The target is a phosphatase from Rhodobacterales.

Target sequence: MDSILFSGGVQRRVSSKNWHSEIIAGGYRAVIFDCDGTLVDSSETHFKSFQAAVRAQGYDLNRRWYAHRTGLDRQSLLSAFSADVSGPFDVHLATRQSIDAFISTATEVSPIVATVELVQTIGQSHPLAVGTNAEVEVATASLQAINLLGYFDLVVSVSDDLPAKPAPDIFTRAIQKLGFPAAKTLVIEDSAEGVRAAVAAGSDVFQVIHC

Starting minibinder sequence: SESFERVLRAIDRILARGGPSDEARQETAREFHELLLAYKAAGLLTPEERRELTEIFFERLEARFRALRREAARR

Predicted structure:
């Protein structure tokens, strides 16, 4: 698996084989991981969870429509869906129903092997946190499903009344709680929004590249 | 467990050394994570115990920090 290291306005390619040595050589004291698309392959499980929620109210979720909006937090996505349908749609009910549907099918998520192996390797020597646009119960269910939750001392999410990425707030909060300088805290992300959030928080970031 | 109770007592000592500044709060959090990492590396705490101790630590840190800031502001 390839990645791009963003550090001090410089970008360079880093293979997943070298992530551990780069973390040591870079002097990082703590690491923050994104969850969806970084540690877990959960895109299909999320789609099905939203589809179940909209079907419960008599609608259907178009896969192409959803594919253009996978970067939104749940409230924003369901509000966009509500704006596009011609009838009544209860966003609060769909929020709860989609969360419940995700949790009930969380065992269907798959680990992203290279990043999971990194967690297992560095978790012995570094404090670890999760920083996610997902709700805390959704992220916890995903991490539990792949037996990774026990590696993290902290999960910071939109459930903490923080604005979603690309706002830096999720990562700034995680950095504050970890207690190391932002410059000594590395973020692992997959999304452009997440990279922008990490850079704005003052951290270096590996952007993982899915092929 | 005995390790859980040892860390609880260490939390009280770590918090007692803290001050009202943001820098002091960050240093206090760093000291806690270093302690927790040592216990994790030694296999002396379960994941559930580490998460519980982390919740307890931050609850008490928030309360301590607010009290220190309130006292400093009385001047």
């Amino acid at each position: 698996m390839d990645s791009i290291l963003f550090s001090g306005g410089v970008q360079r390619r880093v293979s997943s084989k070298n992530w551990h040595s780069e973390i040591i050589a870079g002097g990082y004291r703590a690491v923050i991981f994104d969850c969806d698309g970084t540690l877990v392959d959960s895109s299909e499980t999320h789609f099905k969870s939203f589809q179940a929620a909209v079907r419960a109210q008599g609608y259907d979720l178009n896969r192409r429509w959803y594919a253009h909006r996978t970067g939104l937090d749940r409230q924003s996505l369901l509000s966009a869906f509500s704006a596009d349908v011609s009838g009544p749609f209860d966003v609060h009910l769909a929020t709860r129903q989609s969360i419940d549907a995700f949790i009930s099918t969380a065992t269907e998520v798959s680990p992203i092997v290279a990043t999971v192996e990194l967690v297992q390797t560095i978790g012995q020597s570094h404090p670890l946190a999760v920083g996610t646009n997902a709700e805390v119960e959704v992220a916890t269910a995903s991490l539990q499903a792949i037996n990774l939750l026990g590696y993290f001392d902290l999960v910071v999410s939109v459930s903490d009344d923080l604005p979603a990425k690309p706002a830096p707030d999720i990562f700034t909060r995680a950095i504050q709680k970890l207690g190391f300088p932002a410059a000594k805290t590395l973020v692992i992300e997959d999304s452009a929004e997440g990279v922008r959030a990490a850079v704005a928080a003052g951290s270096d970031v590996f952007q993982v590249i899915h092929c | 467990s005995e390790s859980f109770e040892r860390v609880l007592r260490a939390i009280d000592r770590i918090l007692a050394r803290g001050g009202p500044s943001d820098e002091a709060r960050q240093e206090t959090a760093r000291e806690f994570h270093e302690l927790l990492l040592a216990y994790k590396a030694a296999g002396l705490l379960t994941p559930e115990e580490r998460r519980e101790l982390t919740e307890i630590f931050f609850e008490r840190l928030e309360a301590r920090f607010r009290a220190l800031r309130r006292e400093a502001a009385r001047r």

All structures and effects on binding described here were predicted by a model, and none was measured at the bench.

## Mutant 1: A29L + R51K

In the starting design, our first reference, A29 on helix 2 grazed target residues Q176 to G179, and R51 on helix 3 lay against target L149. A29L + R51K reduced predicted target engagement. The mutant could not be placed reliably on the target, and neither replacement could be blamed alone.

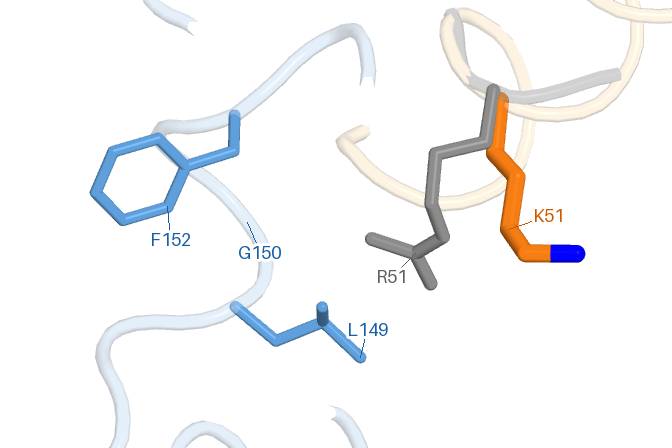
R51K overlaid on the reference pose, with the old side chain gray, the new one orange and target L149, G150 and F152 blue. Here and below, any dashes link polar atoms that lie close in one sampled model; the discussion ignores those that don't recur across predictions.

## Mutant 2: R51K + F58L

Both replacements were on helix 3, where R51 touched target L149 and F58 rested on target L154 and K177. The predicted effect was strongly unfavorable for binding. No convincing complex emerged. Keeping the charge at 51 and the hydrophobicity at 58 was apparently not enough.

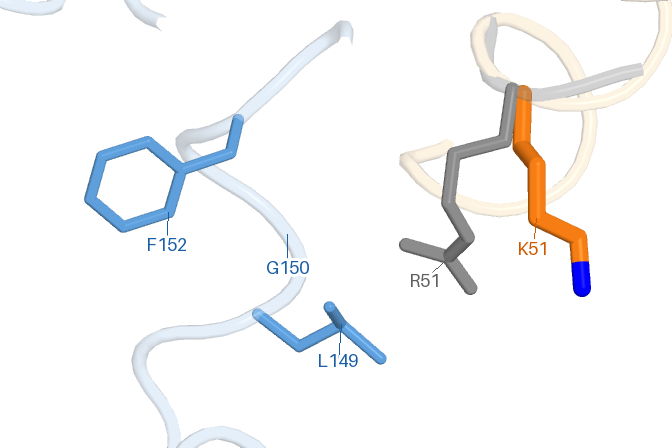
R51K overlaid on the reference pose beside target L149, G150 and F152.

## Mutant 3: L37R

L37, on helix 2, sat against target S125 and H126. L37R was predicted to reduce affinity. The arginine's placement was uncertain, but a long, charged side chain probably suits this patch less well than a compact hydrophobic one.

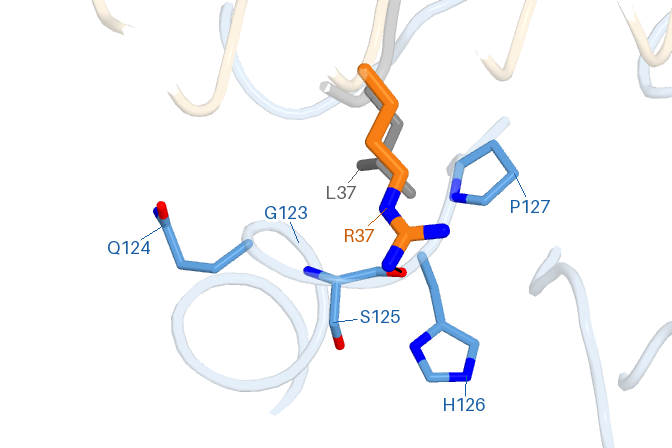
L37R beside target residues G123 to P127.

## Mutant 4: Q26L + F58K

Q26 on helix 2 brushed target G179 and P181, while binder F58 leaned on target L154 and K177. Computed against the reference, the outcome was strongly negative for binding. There was no dependable pose to inspect. A lysine near target K177 might be repelled, but its effect could not be separated from the leucine's.

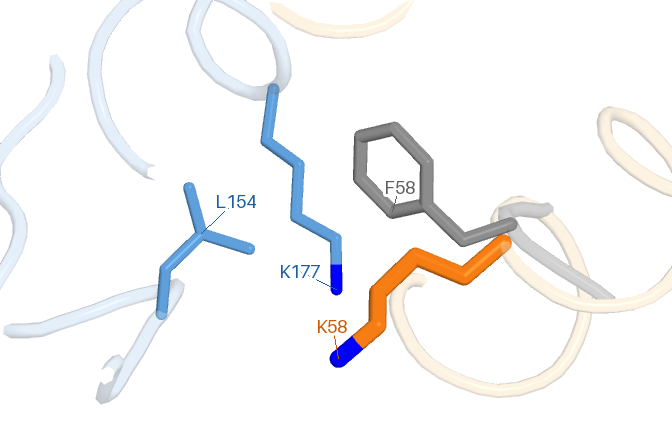
F58K overlaid on the reference pose beside target L154 and K177.

## Mutant 5: L36R + F58W

L36 on helix 2 only just reached target D153, and binder F58 contacted target L154 and K177. With L36R + F58W, the modelled association deteriorated sharply. The binder found no well-defined position, so the contacts gave no explanation, though the larger ring may have been hard to accommodate.

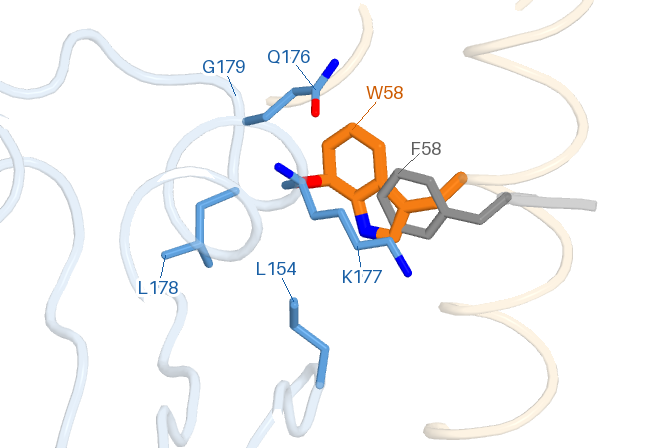
F58W beside target L154 and Q176 to G179.

## Mutant 6: R30A + E34W

On helix 2, R30 lay against target F180, and E34 formed a salt bridge with target R29. For R30A + E34W, the model expected binding to rise substantially, and this mutant became the reference.

A30 still touched target F180, whereas W34 gave up the salt bridge and made no lasting contact. A methyl group may let the helix settle closer to the aromatic ring, and losing the arginine may ease repulsion from target R29. Neither replacement was tried alone, however, so the credit belongs to the pair.

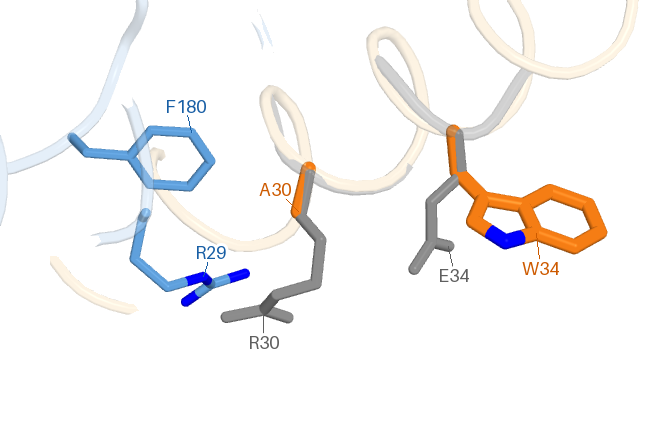
R30A + E34W beside target R29 and F180, with the old binder overlaid on the new pose.

## Mutant 7: A30Q

The binder's new A30, resting on target F180, was replaced by glutamine. Predicted target engagement fell far below that of the reference. Q30 kept the F180 contact and added a hydrogen bond to target R29, but binder R51 lost its bond to the backbone of target F152. The longer side chain probably disturbed the seating of the binder, at a cost that one new bond could not repay.

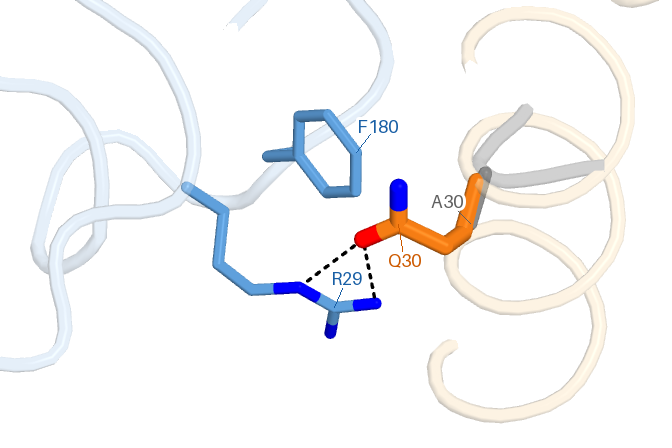
A30Q beside target R29 and F180.

## Mutant 8: Q26H

In the reference, binder Q26 lay against target P181. Histidine here was predicted to be unfavorable for binding. H26 touched target F180 and P181 and hydrogen-bonded to the backbone of G179, so the contacts looked richer and did not explain the loss.

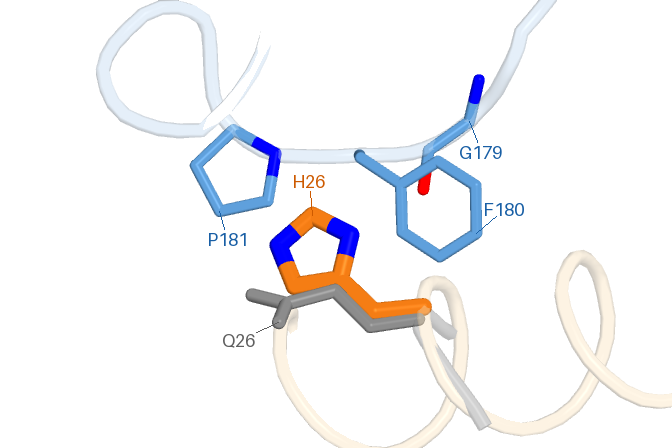
Q26H beside target G179, F180 and P181.

## Mutant 9: Q26E + E59R

Binder Q26 touched target P181, while E59 on helix 3 had no stable partner on the target. The pair was predicted to enhance affinity and was carried forward as the reference.

E26 formed salt bridges with target R29 and K184 and lay along F180 and P181. Binder R25 gained a hydrogen bond to the backbone of target G179, E55 reached target K177, and F58 traded target L178 and G179 for Q176. Since R59 made no consistent contact, a carboxylate between two positive groups is the likelier explanation, although Q26E was not isolated.

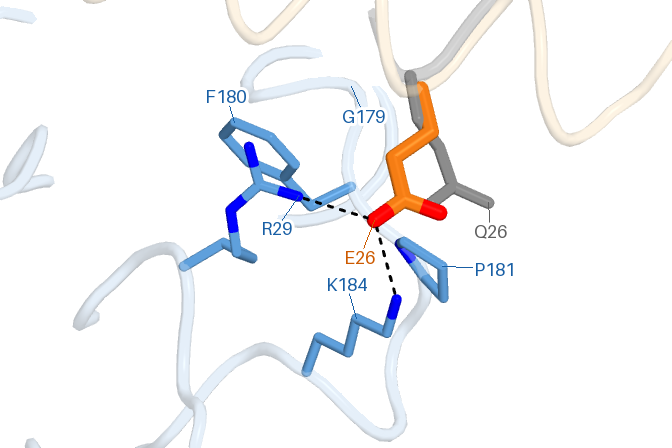
Q26E beside target R29, G179, F180, P181 and K184.

## Mutant 10: E26Y + A30L

Binder E26 bridged target R29 and K184, and A30 sat on target F180. Against the reference, the computed outcome of E26Y + A30L was strongly negative. Both new side chains touched target F180, and Y26 also met P181, but the salt bridges were gone. So were the binder's R25 hydrogen bond and the contact of L36 with target D153. Lost charge pairing and extra bulk at 30 could both have contributed.

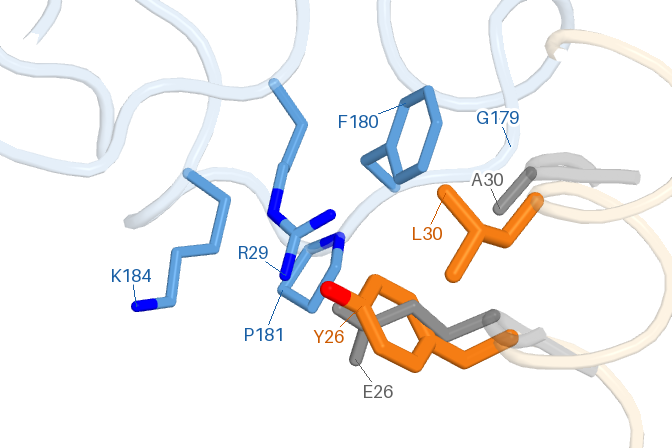
E26Y + A30L beside target R29, G179, F180, P181 and K184.

## Mutant 11: R50E + R51N

On helix 3, R50 bonded to the backbone of target G150 and formed a salt bridge with D153, while R51 bonded to the backbone of target L149 and F152. With both arginines replaced, the predicted association deteriorated greatly. No trustworthy pose remained. Glutamate would plausibly be repelled by target D153, and asparagine may be too short to reach the target backbone.

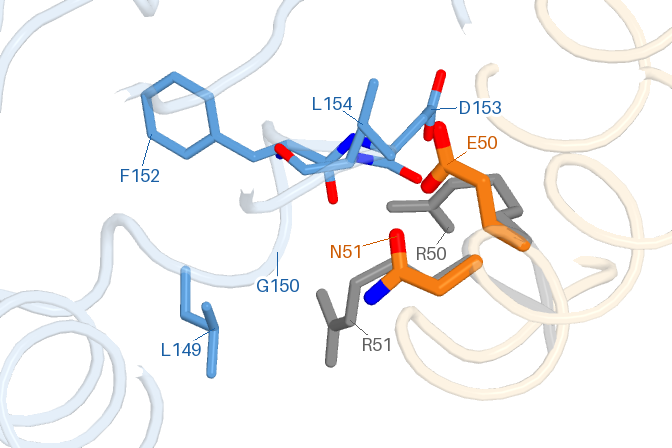
R50E + R51N overlaid on the reference pose beside target L149, G150 and F152 to L154.

## Mutant 12: L36E + R51K

Binder L36 and R51 both touched target D153, with R51 also bonding to the backbone of target L149 and F152. For L36E + R51K, the model expected binding to fall steeply. It could not settle on a complex. E36 would put an acid beside target D153, and lysine has less hydrogen-bonding capacity than arginine. Every mutant containing R51K had fared worse, but always with a second replacement.

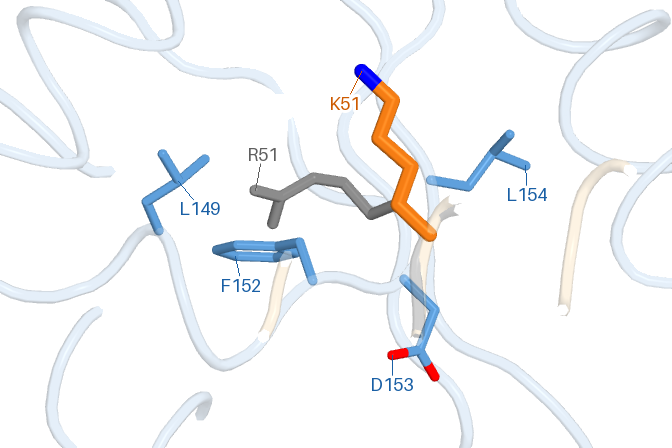
R51K overlaid on the reference pose beside target L149 and F152 to L154.

## Mutant 13: K40H

K40, on helix 2, donated hydrogen bonds to the backbone of target G123 and Y151. K40H greatly reduced predicted target engagement. H40 made neither bond and rested on target G150 instead. Contacts changed elsewhere too: binder H33 gained a bond to target D153 but stopped packing against L178, and binder R25 lost its backbone bond. Histidine probably lacks the reach and steady positive charge that suit those carbonyls.

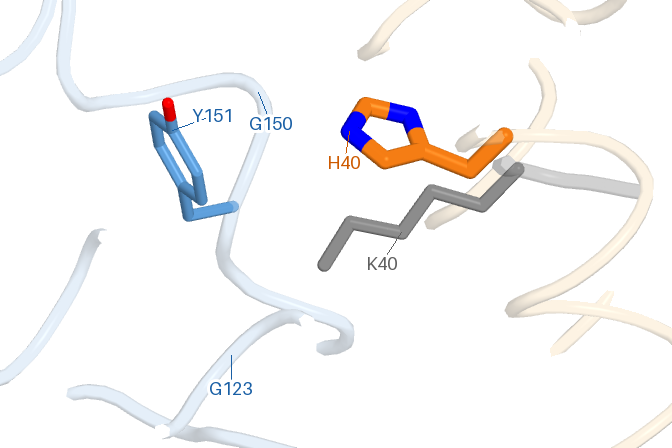
K40H beside target G123, G150 and Y151.

## Mutant 14: E26R + T54W

Binder E26 paired with target R29 and K184, and T54 on helix 3 skimmed target D153 and K177. The predicted effect of E26R + T54W was highly unfavorable. The binding geometry was left unresolved, and charge reversal at 26, crowding at 54 or both could have been responsible.

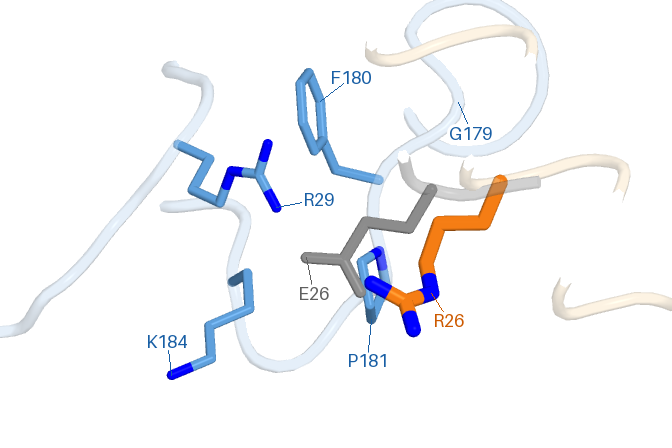
E26R beside target R29, G179, F180, P181 and K184.

## Mutant 15: E26R

Here only binder E26, the partner of target R29 and K184, was replaced. E26R was predicted to be strongly affinity-reducing. The pose shifted, leaving R26 against target G179 with neither salt bridge, and binder R25 and H33 lost their bonds to the target backbone. This replacement was thus damaging without T54W, most likely because it faced two positive target residues.

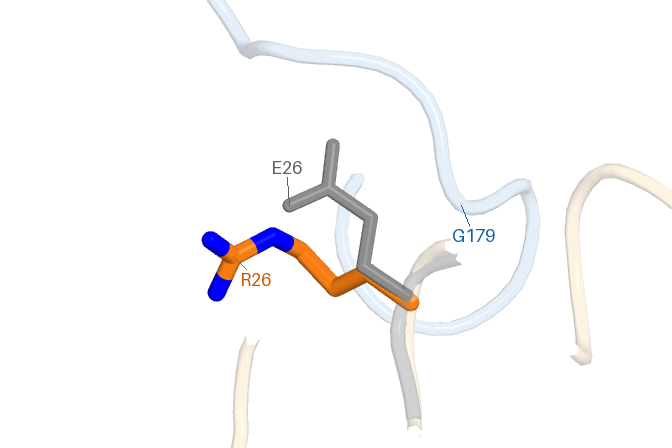
E26R beside target G179, with the old binder overlaid on the new pose.

## Mutant 16: F58A

By now binder F58 lay against target Q176 and K177. Computed against the reference, F58A was strongly positive for binding, and it became the new reference.

A58 still touched target K177. Binder T54 settled onto target D153, and R25 moved its hydrogen bond from the backbone of target G179 to that of Q176. The ring may have propped helix 3 away from a surface with little room for it. That would fit the poor results with leucine, lysine and tryptophan here, though each came with another replacement.

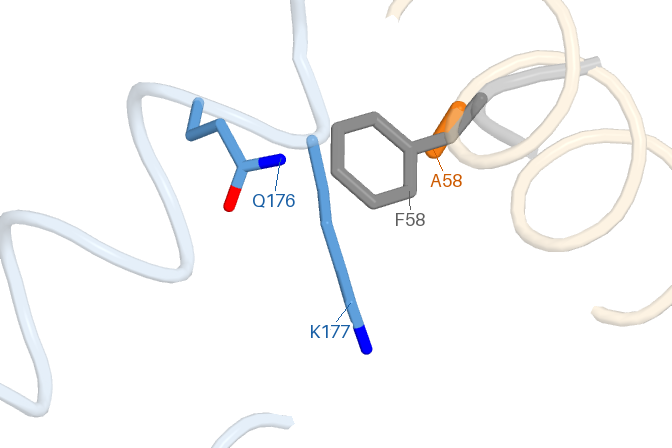
F58A beside target Q176 and K177.

## Mutant 17: A29N + A58Y

Binder A29 sat against target G179 and F180, and A58 against target K177. With A29N + A58Y, the modelled association worsened markedly. N29 added bonds to the backbone of target L178 and G179, and Y58 touched target Q176 and K177. However, binder R25 lost its backbone bond, R51 its packing against target L149, and E55 its packing against target K177. One or both larger side chains probably wedged the surfaces apart.

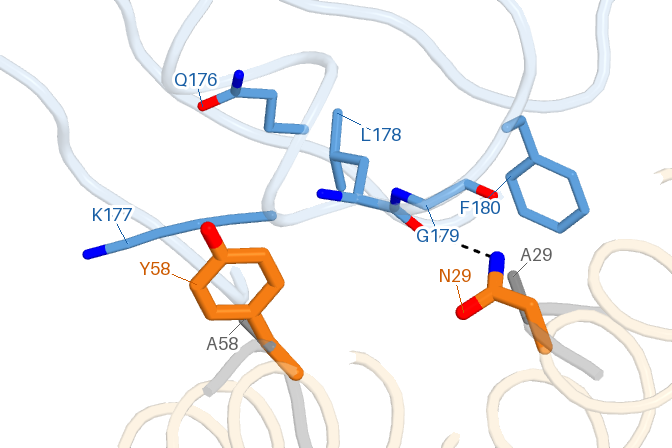
A29N + A58Y beside target residues Q176 to F180.

## The final design

The best design was mutant 16, which carried Q26E + R30A + E34W + F58A + E59R. It was predicted to bind far better than the start, and its interface was modelled with confidence.

Final sequence: SESFERVLRAIDRILARGGPSDEAREETAAEFHWLLLAYKAAGLLTPEERRELTEIFARRLEARFRALRREAARR

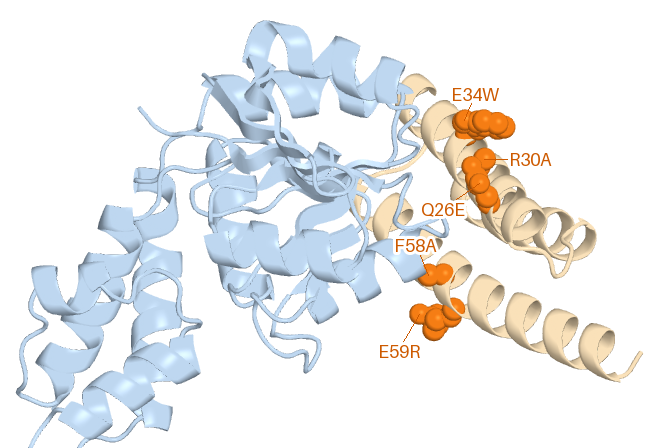
The final complex, with the target pale blue, the binder pale orange and the side chains that differ from the start as orange spheres.

## What this target wants from a binder

On binder helix 2, the predictions favor glutamate at 26, paired with target R29 and K184, and alanine at 30, and probably at 29, close against target F180. They also favor leucine at 37 on target S125 and H126, and lysine at 40 reaching the backbone of target G123. Binder R25, H33 and E55 made contacts too, but were never varied.

On helix 3, they favor alanine at 58 beside target K177. Arginines at 50 and 51, which engaged the target backbone and D153, also appear worth keeping, though that evidence came from double replacements. Binder W34 and R59 were carried along without a demonstrated role.

The predictions argue against positive charge at binder position 26, bulk at 30 or 58 and, less certainly, acids at 36 or 50 near target D153. They favor matched charges and small side chains where the surfaces meet closely, over larger residues that add a local hydrogen bond at the expense of contacts elsewhere.